Tuning an antibody Fv against archease

The starting design is an antibody Fv whose heavy chain (HC) and light chain (LC) sit against the beta strands of its target, the protein archease, with the LC also reaching a helix. Every structure here is modelled, and every effect on binding comes from a calculation rather than a measurement.

Archease: MMPAFETFEHGADVGVRGFGNTLEEAFANGAKAMFSVMVDIERVEAKDTFEIECSSYDLETLFVEWLNRLLTLAGTERVVFSEFRVHIKDYNLKALALGERFDPKRHEPSVEVKGATYSMLKVEKKNHQFMAQCVVDV

Starting design: VH: QVQLVQSGAEVKKPGSSVKVSCKASGYTLRDGTIHWVRQAPGQGLEWMGIIDPELDKAYYNQRFKGRVTITADESTSTAYMELSSLRSEDTAVYYCARLDLELFALDYWGQGTLVTVSS VL: DIVMTQTPLSLSVTPGQPASISCRSSQSLVLGGNYFSLHWYLQKPGQSPQLLIYKASNRFSGVPDRFSGSGSGTDFTLKISRVEAEDVGVYYCMQSLRTPITFGQGTKLEIK

Backbone model:
């Protein structure tokens, strides 16, 4: 059974990878991977929702834009996210990001992610399963 | 055609519970989220919470924390809202509505269910 | 919570004349780019609310072109170019950018 998401080492930075039966699930789980680098995602309550909309010119660049939009929103609003509902049509992404205000006592912060990059960037379908990955700067 | 049909009006005593159903047709339930909104007589609209059938998760307005439970049954295409420990100020028309993820708007609404709480 | 404030709360209009309703949010409703998570609803007497305008300026399917929406940031306007008898009811603005989802107080439109 493939996990929903995972991380992998990439020098001084971290790779994030999301899997799913749909492209949308893979993007959602890639975002979970990224936030799991920064906090204990199991301690983040999905009690507030935030709308996100972004677009790009292909699925791989859309994944990077998705992750970077989430980082910008999290920083601006001082929130962390643990759940995502993603809808993708062509290269337009619309999503609900769910989480709560950052609480350093409860969320057990680890390392800050500064941005998603094009390093190791891949969005693919193999054996009826989607995967999205890239390296995030820490 | 998208349609949301709700269960009929109910009269309840204070302290009891009510469960309102919302049957969806004309679209796949997991393709949108179902929201519950209430309206007291002569008053405005108040959002109660949301169920995402794909995630099988519900999120609530904190004003109702502990009293509201929202669920969905994909096999019957029906969402439910249960409000417990009813008070007279819970007298209202309760609506379900679909949020379309393309529009980010509540595009289709049920007909409303009047719940009257009186002794 | 994002507070939505409508003005006026009541409006009496002669048929064929224009009407304008203002909605102000306590926080910016920018969704991204030029999109705003602000929507307008009409609740006719005895009916459920119905969507008129989504994302500030887009008419929902089947809504007459006499209805238009505009605005940005925190200030939004619904306009009816020529009010008709069927437009009677209460108009609500709504933001869905962040939960809890919130509505304006409503603007009751009546015919003189």
């Amino acid at each position: 059974m493939m996990p929903a998401f995972e991380t992998f080492e990439h020098g001084a930075d971290v790779g994030v990878r999301g899997f799913g039966n749909t492209l949308e699930e893979a993007f959602a789980n890639g975002a979970k991977a990224m936030f799991s680098v920064m906090v204990d995602i199991e301690r983040v309550e999905a009690k507030d929702t935030f709308e996100i909309e972004c677009s790009s010119y292909d699925l791989e660049t859309l994944f990077v834009e998705w992750l970077n939009r989430l980082l910008t929103l999290a920083g601006t609003e001082r929130v962390v996210f643990s759940e995502f509902r993603v809808h993708i049509k062509d290269y337009n992404l619309k999503a609900l990001a769910l989480g709560e205000r950052f609480d350093p006592k409860r969320h057990e912060p680890s390392v800050e992610v500064k941005g998603a990059t094009y390093s190791m960037l891949k969005v693919e379908k193999k054996n009826h399963q989607f995967m999205a990955q890239c390296v995030v700067d820490v | 055609q998208v349609q949301l049909v709700q269960s009929g009006a109910e009269v309840k005593k204070p302290g009891s519970s009510v469960k309102v159903s919302c049957k969806a047709s004309g679209y796949t339930l997991r393709d949108g989220t179902i929201h519950w909104v209430r309206q007291a007589p002569g008053q405005g609209l108040e959002w109660m919470g949301i169920i995402d059938p794909e995630l099988d998760k519900a999120y609530y307005n904190q004003r109702f924390k502990g009293r509201v439970t929202i669920t969905a049954d994909e096999s019957t295409s029906t969402a439910y809202m249960e409000l417990s420990s009813l008070r007279s100020e819970d007298t209202a028309v309760y609506y379900c509505a679909r949020l379309d993820l393309e529009l980010f708007a509540l595009d289709y609404w049920g007909q409303g269910t009047l719940v009257t709480v009186s002794s | 919570d994002i507070v939505m404030t409508q003005t006026p709360l009541s409006l009496s209009v002669t048929p064929g004349q224009p009407a304008s309703i203002s909605c102000r949010s306590s926080q910016s409703l920018v969704l991204g780019g030029n999109y705003f998570s602000l929507h307008w609803y009409l609740q006719k007497p005895g009916q459920s609310p119905q969507l008129l305008i989504y994302k500030a300026s887009n008419r929902f399917s089947g809504v007459p072109d006499r209805f238009s929406g505009s605005g940005s940031g925190t200030d939004f306007t619904l306009k009816i170019s020529r009010v008709e008898a069927e437009d009677v009811g209460v108009y609500y603005c709504m933001q869905s950018l962040r939960t809890p989802i919130t509505f304006g107080q409503g603007t009751k439109l009546e015919i003189k």

Numbering is sequential along each chain, not by an antibody scheme, and binder residues carry an HC or LC label. The HC loops gather around archease's Glu83, Arg85 and Lys94. The third LC loop pairs backbone to backbone with the target strand bearing Thr49 and Glu51. Each variant is compared with the reference, the best design so far.

What happens with glutamine in place of HC Lys57, which reaches from CDR-H2 to form a salt bridge with archease's Glu83?

Result: Predicted affinity decreases sharply, and no reliable pose emerges. Glutamine is polar but neutral, so the lost charge pairing is a likely cause.

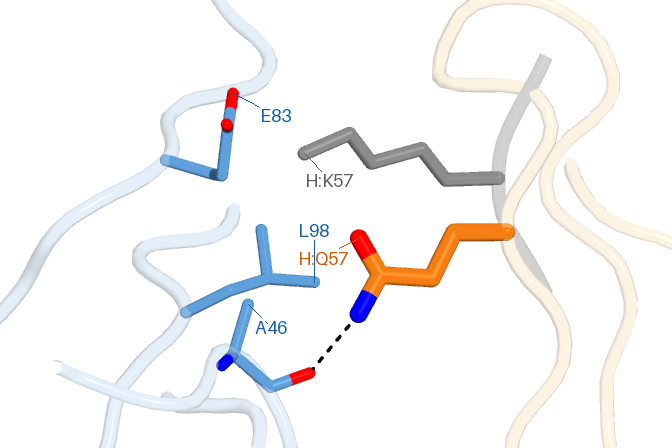
HC Lys57 (gray) and its glutamine replacement (orange), with archease's Ala46, Glu83 and Leu98 (blue). Here and below, any dashes link polar atoms that lie close in one sampled model; the text follows the consensus of the predictions, so the two can differ.

How does histidine fare in place of LC Leu97, a CDR-L3 residue whose backbone hydrogen-bonds to that of archease's Glu51?

Result: The calculation strongly disfavors it and leaves the pose uncertain. Histidine could offer the same backbone bond, which suggests that its polar side chain is the trouble.

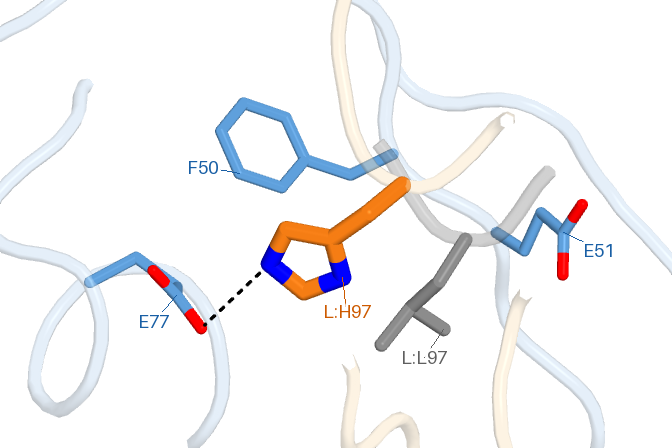
Histidine in place of LC Leu97, with archease's Phe50, Glu51 and Glu77.

Next door, LC Ser96 also hydrogen-bonds to the target's Glu51. What does asparagine do in its place?

Result: It is expected to hurt badly, and the antibody cannot be placed with confidence. The longer amide may not fit where a small hydroxyl does.

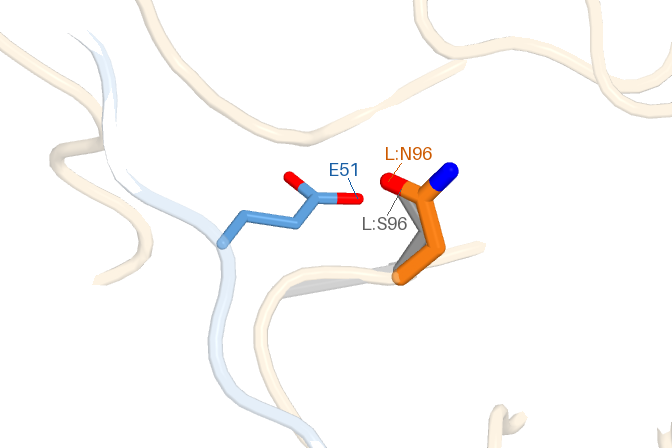
Asparagine in place of LC Ser96, laid onto the reference pose beside archease's Glu51.

LC Arg98, in the same loop, rests against archease's Phe50 and forms a salt bridge with its helix residue Glu77. What about leucine in its place?

Result: Predicted affinity falls steeply, with no dependable pose. Leucine offers nonpolar surface but presumably cannot replace arginine's reach and charge.

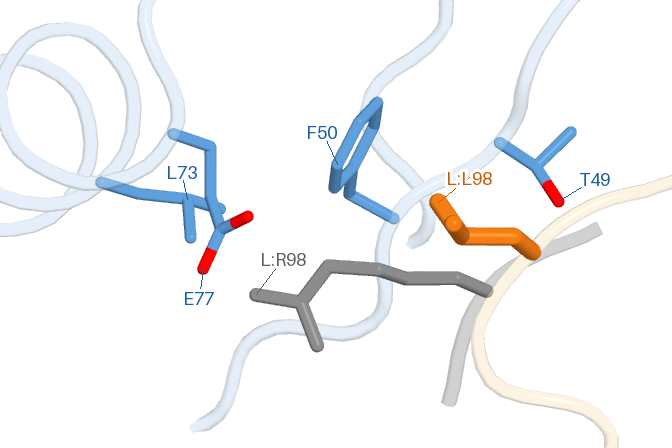
Leucine in place of LC Arg98, with archease's Phe50, Leu73 and Glu77.

And tyrosine in place of LC Arg98, facing the same target residues?

Result: This too is heavily disfavored by the calculation, and its pose is unresolved. Both replacements remove the positive charge, pointing to the salt bridge as important.

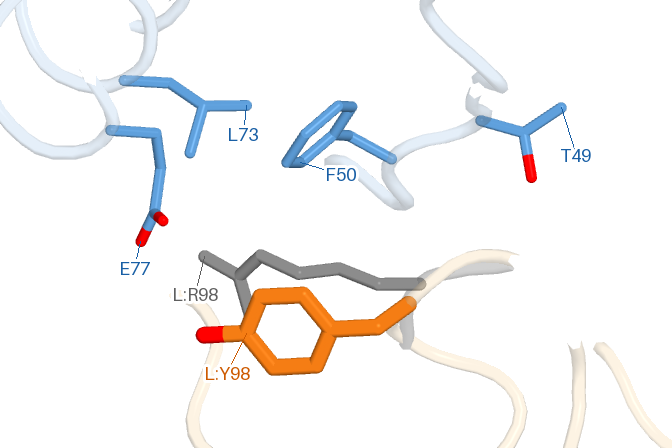
Tyrosine in place of LC Arg98, laid onto the reference pose near archease's Phe50 and Glu77.

What follows from aspartate in place of HC Thr33, a CDR-H1 residue that only grazes archease's Arg85?

Result: Predicted affinity drops far, and there are no trustworthy contacts to explain it. HC Asp52 and HC Glu54 already pair with that arginine, so another acid may crowd like charges together.

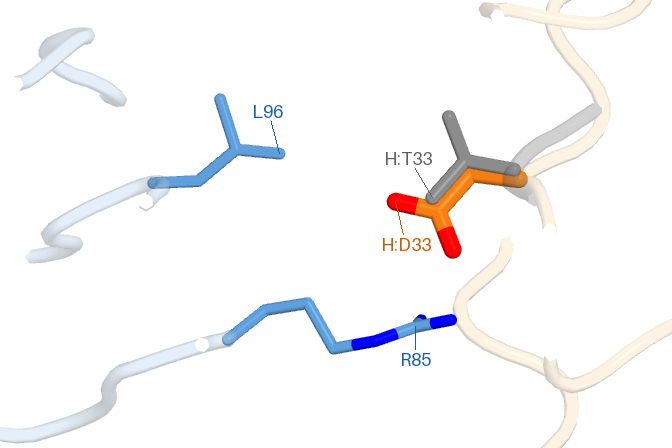
Aspartate in place of HC Thr33, laid onto the reference pose near archease's Arg85 and Leu96.

How does phenylalanine do in place of LC Leu97, the backbone partner of archease's Glu51?

Result: The calculation favors it, and this variant becomes the reference. The backbone bond remains, and the ring lies against Leu73 on the target's helix, a nonpolar contact that plausibly explains the gain. Elsewhere, LC Tyr35 meets archease's Glu53 and LC Lys55 gains a salt bridge to its Glu51. Some contacts lapse: HC Leu101, HC Glu102 and LC Leu31 let go of the target's Leu96, His87 and Ile52, respectively.

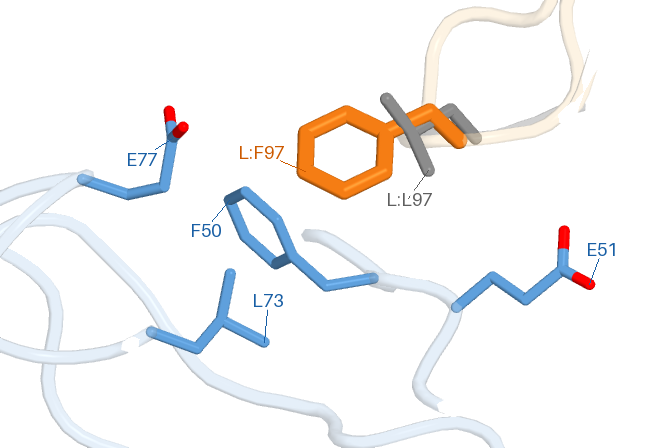
Phenylalanine in place of LC Leu97, with archease's Phe50, Glu51, Leu73 and Glu77.

In CDR-H3, HC Phe104 now lies across archease's Glu51, Lys94, Ala95 and Leu96. What if histidine takes its place?

Result: A large loss of affinity is predicted, without a convincing pose. A smaller, more polar ring probably covers this patch less well.

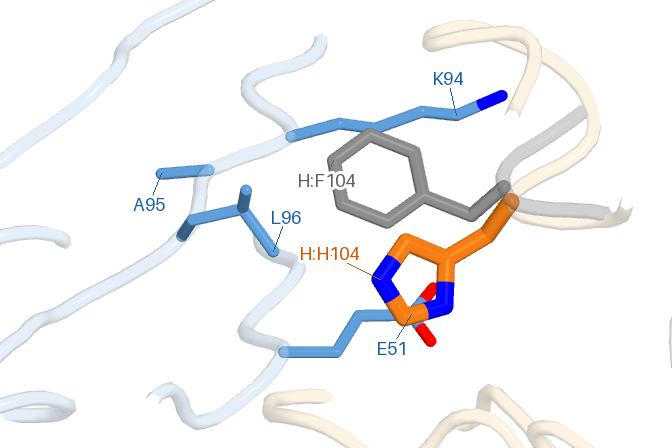
Histidine in place of HC Phe104, laid onto the reference pose near archease's Glu51, Lys94, Ala95 and Leu96.

What about histidine in place of nearby HC Glu102, which pairs with archease's Lys89 and has a backbone hydrogen bond with its Lys94?

Result: The edit is expected to hurt greatly, and the modelled complex is unreliable. These target lysines likely call for an acid, whereas histidine is mostly neutral.

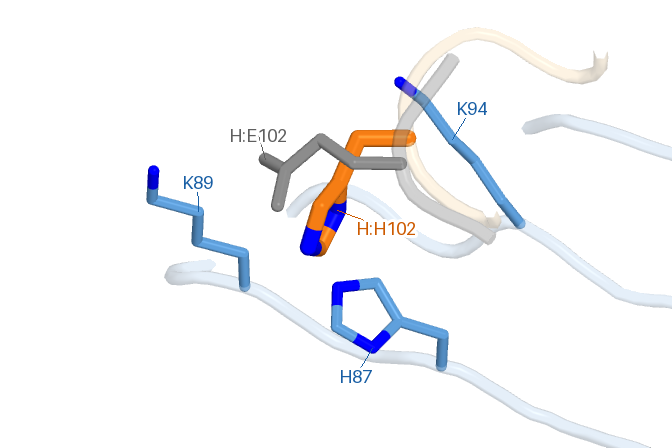
Histidine in place of HC Glu102, laid onto the reference pose near archease's His87, Lys89 and Lys94.

LC Phe97 touches the target's Leu73 while holding the backbone of its Glu51. How does valine compare in its place?

Result: Predicted affinity decreases steeply, and the placement is doubtful. Valine is nonpolar but short, so reach appears to matter along with hydrophobicity.

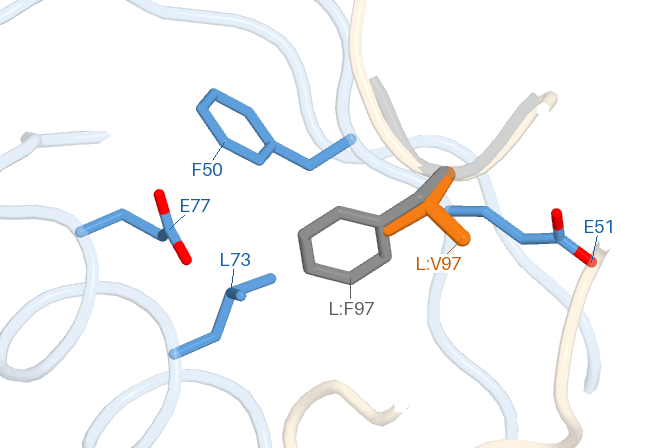
Valine in place of LC Phe97, laid onto the reference pose near archease's Glu51 and Leu73.

What does glutamine do in place of HC Asp52, the CDR-H2 residue salt-bridged to archease's Arg85?

Result: It is strongly disfavored by the calculation, which settles on no clear pose. A longer, neutral side chain is probably a poor partner for that arginine.

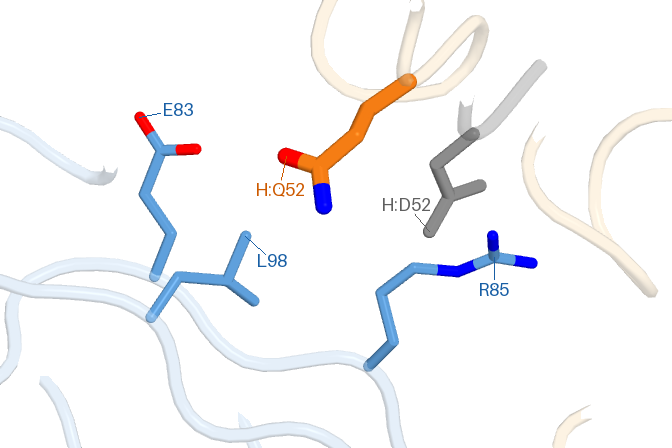
Glutamine in place of HC Asp52, with archease's Glu83, Arg85 and Leu98.

HC Leu99, in CDR-H3, makes no consistent contact with the target. What happens with arginine in its place?

Result: Predicted affinity increases, and the edit joins LC Phe97 in the reference. HC Arg99 forms a salt bridge with archease's Glu51 and leans on its Leu96, so length and charge seem to put an idle position to use. The loop's other contacts shift too. HC Leu101 regains the target's Leu96, and HC Phe104 leaves its Ala95. HC Glu102 trades its previous bonds for a hydrogen bond to archease's His87 and a salt bridge with its Lys94.

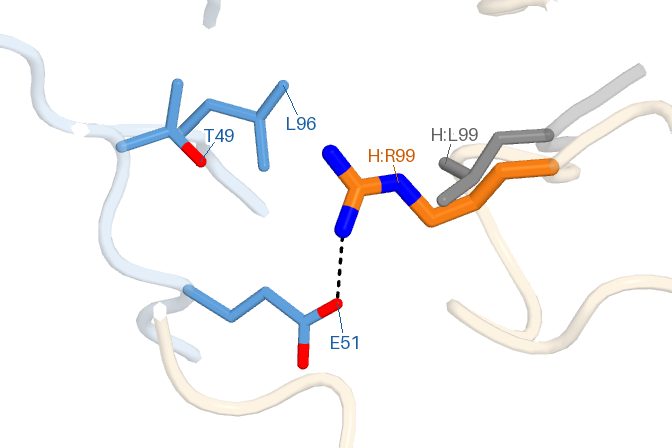
Arginine in place of HC Leu99, with archease's Thr49, Glu51 and Leu96.

How does tryptophan fare in place of LC Ser96, which still hydrogen-bonds to archease's Glu51?

Result: It is expected to hurt severely, and no credible pose is found. The bulky ring likely crowds the spot while sacrificing the serine's bond.

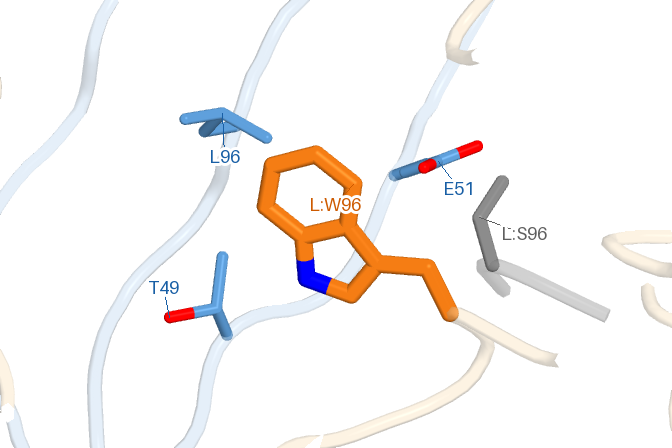
Tryptophan in place of LC Ser96, with archease's Thr49, Glu51 and Leu96.

What about tyrosine in place of LC Ser96, offering that glutamate a different hydroxyl?

Result: Predicted affinity is again far lower, with the pose in doubt. Every replacement tried here is larger than serine, which suggests that space is tight.

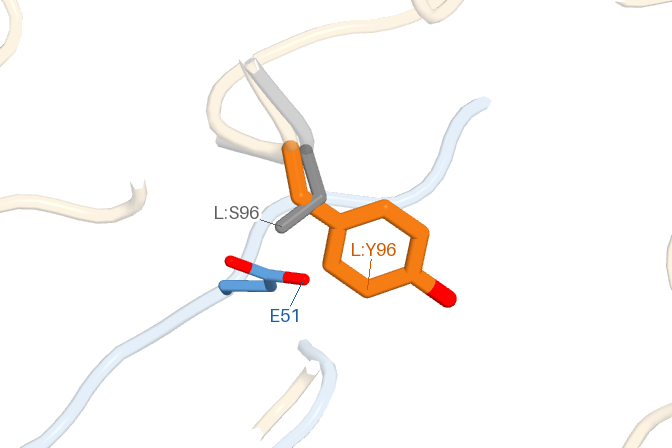
Tyrosine in place of LC Ser96, laid onto the reference pose beside archease's Glu51.

In CDR-L1, LC Tyr35 rests against archease's Glu53. What does threonine do in its place?

Result: The edit is expected to help and is carried into the reference. LC Thr35 hydrogen-bonds to that glutamate, with other contacts unchanged. The short side chain may position its hydroxyl better for the carboxylate than the long ring does.

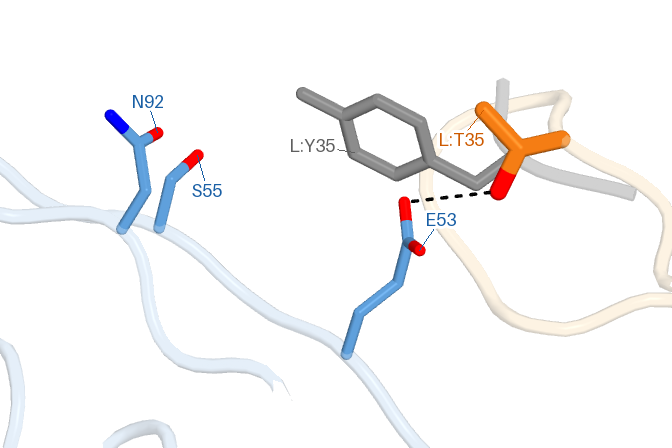
Threonine in place of LC Tyr35, with archease's Glu53, Ser55 and Asn92.

What happens with asparagine in place of HC Phe104, which now covers archease's Glu51 and Lys94?

Result: The calculation disfavors it by a wide margin. Asparagine touches and hydrogen-bonds to the glutamate but no longer reaches the lysine. Together with the histidine variant, this suggests that polar groups cannot make up for phenylalanine's broad nonpolar face.

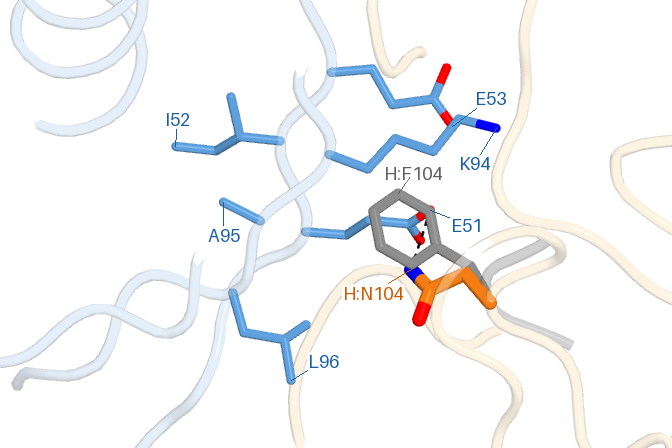
Asparagine in place of HC Phe104, with archease's Glu51, Glu53, Lys94 and Leu96.

The best design overall carries LC Phe97, HC Arg99 and LC Thr35. Its predicted affinity is far above that of the start, and its interface is modelled with confidence.

Final design: VH: QVQLVQSGAEVKKPGSSVKVSCKASGYTLRDGTIHWVRQAPGQGLEWMGIIDPELDKAYYNQRFKGRVTITADESTSTAYMELSSLRSEDTAVYYCARRDLELFALDYWGQGTLVTVSS VL: DIVMTQTPLSLSVTPGQPASISCRSSQSLVLGGNTFSLHWYLQKPGQSPQLLIYKASNRFSGVPDRFSGSGSGTDFTLKISRVEAEDVGVYYCMQSFRTPITFGQGTKLEIK

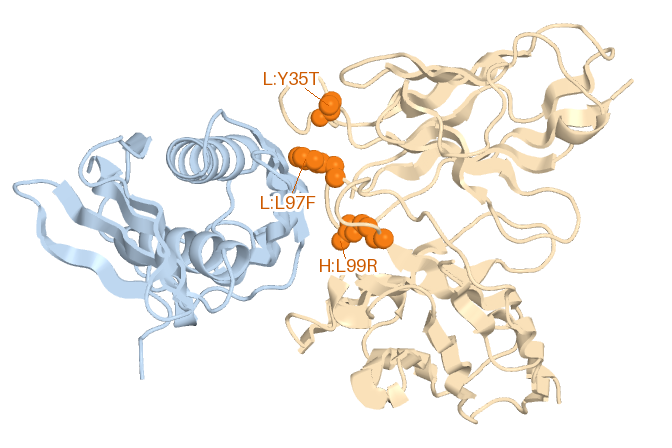
The final complex, with archease pale blue, the antibody pale orange and the side chains that differ from the start as orange spheres.

What does archease want from a binder? The predictions favor a close polar fit along its strand from Thr49 to Glu53. LC Phe97 and LC Thr99 pair with that backbone, while a small hydroxyl at LC Ser96 and a long cation at HC Arg99 engage the target's Glu51. A short hydrogen-bond donor, LC Thr35, serves its Glu53.

Around that strand, they favor complementary charges: basic HC Lys57 and LC Arg98 facing archease's Glu83 and Glu77, and acidic HC Asp52 and HC Glu102 facing its Arg85 and Lys94. Large nonpolar rings are preferred at LC Phe97, against the target's Leu73, and at HC Phe104, across its Glu51 and Lys94. The predictions argue against neutralizing those charges, making either ring smaller or more polar, enlarging LC Ser96, or putting another acid in place of HC Thr33.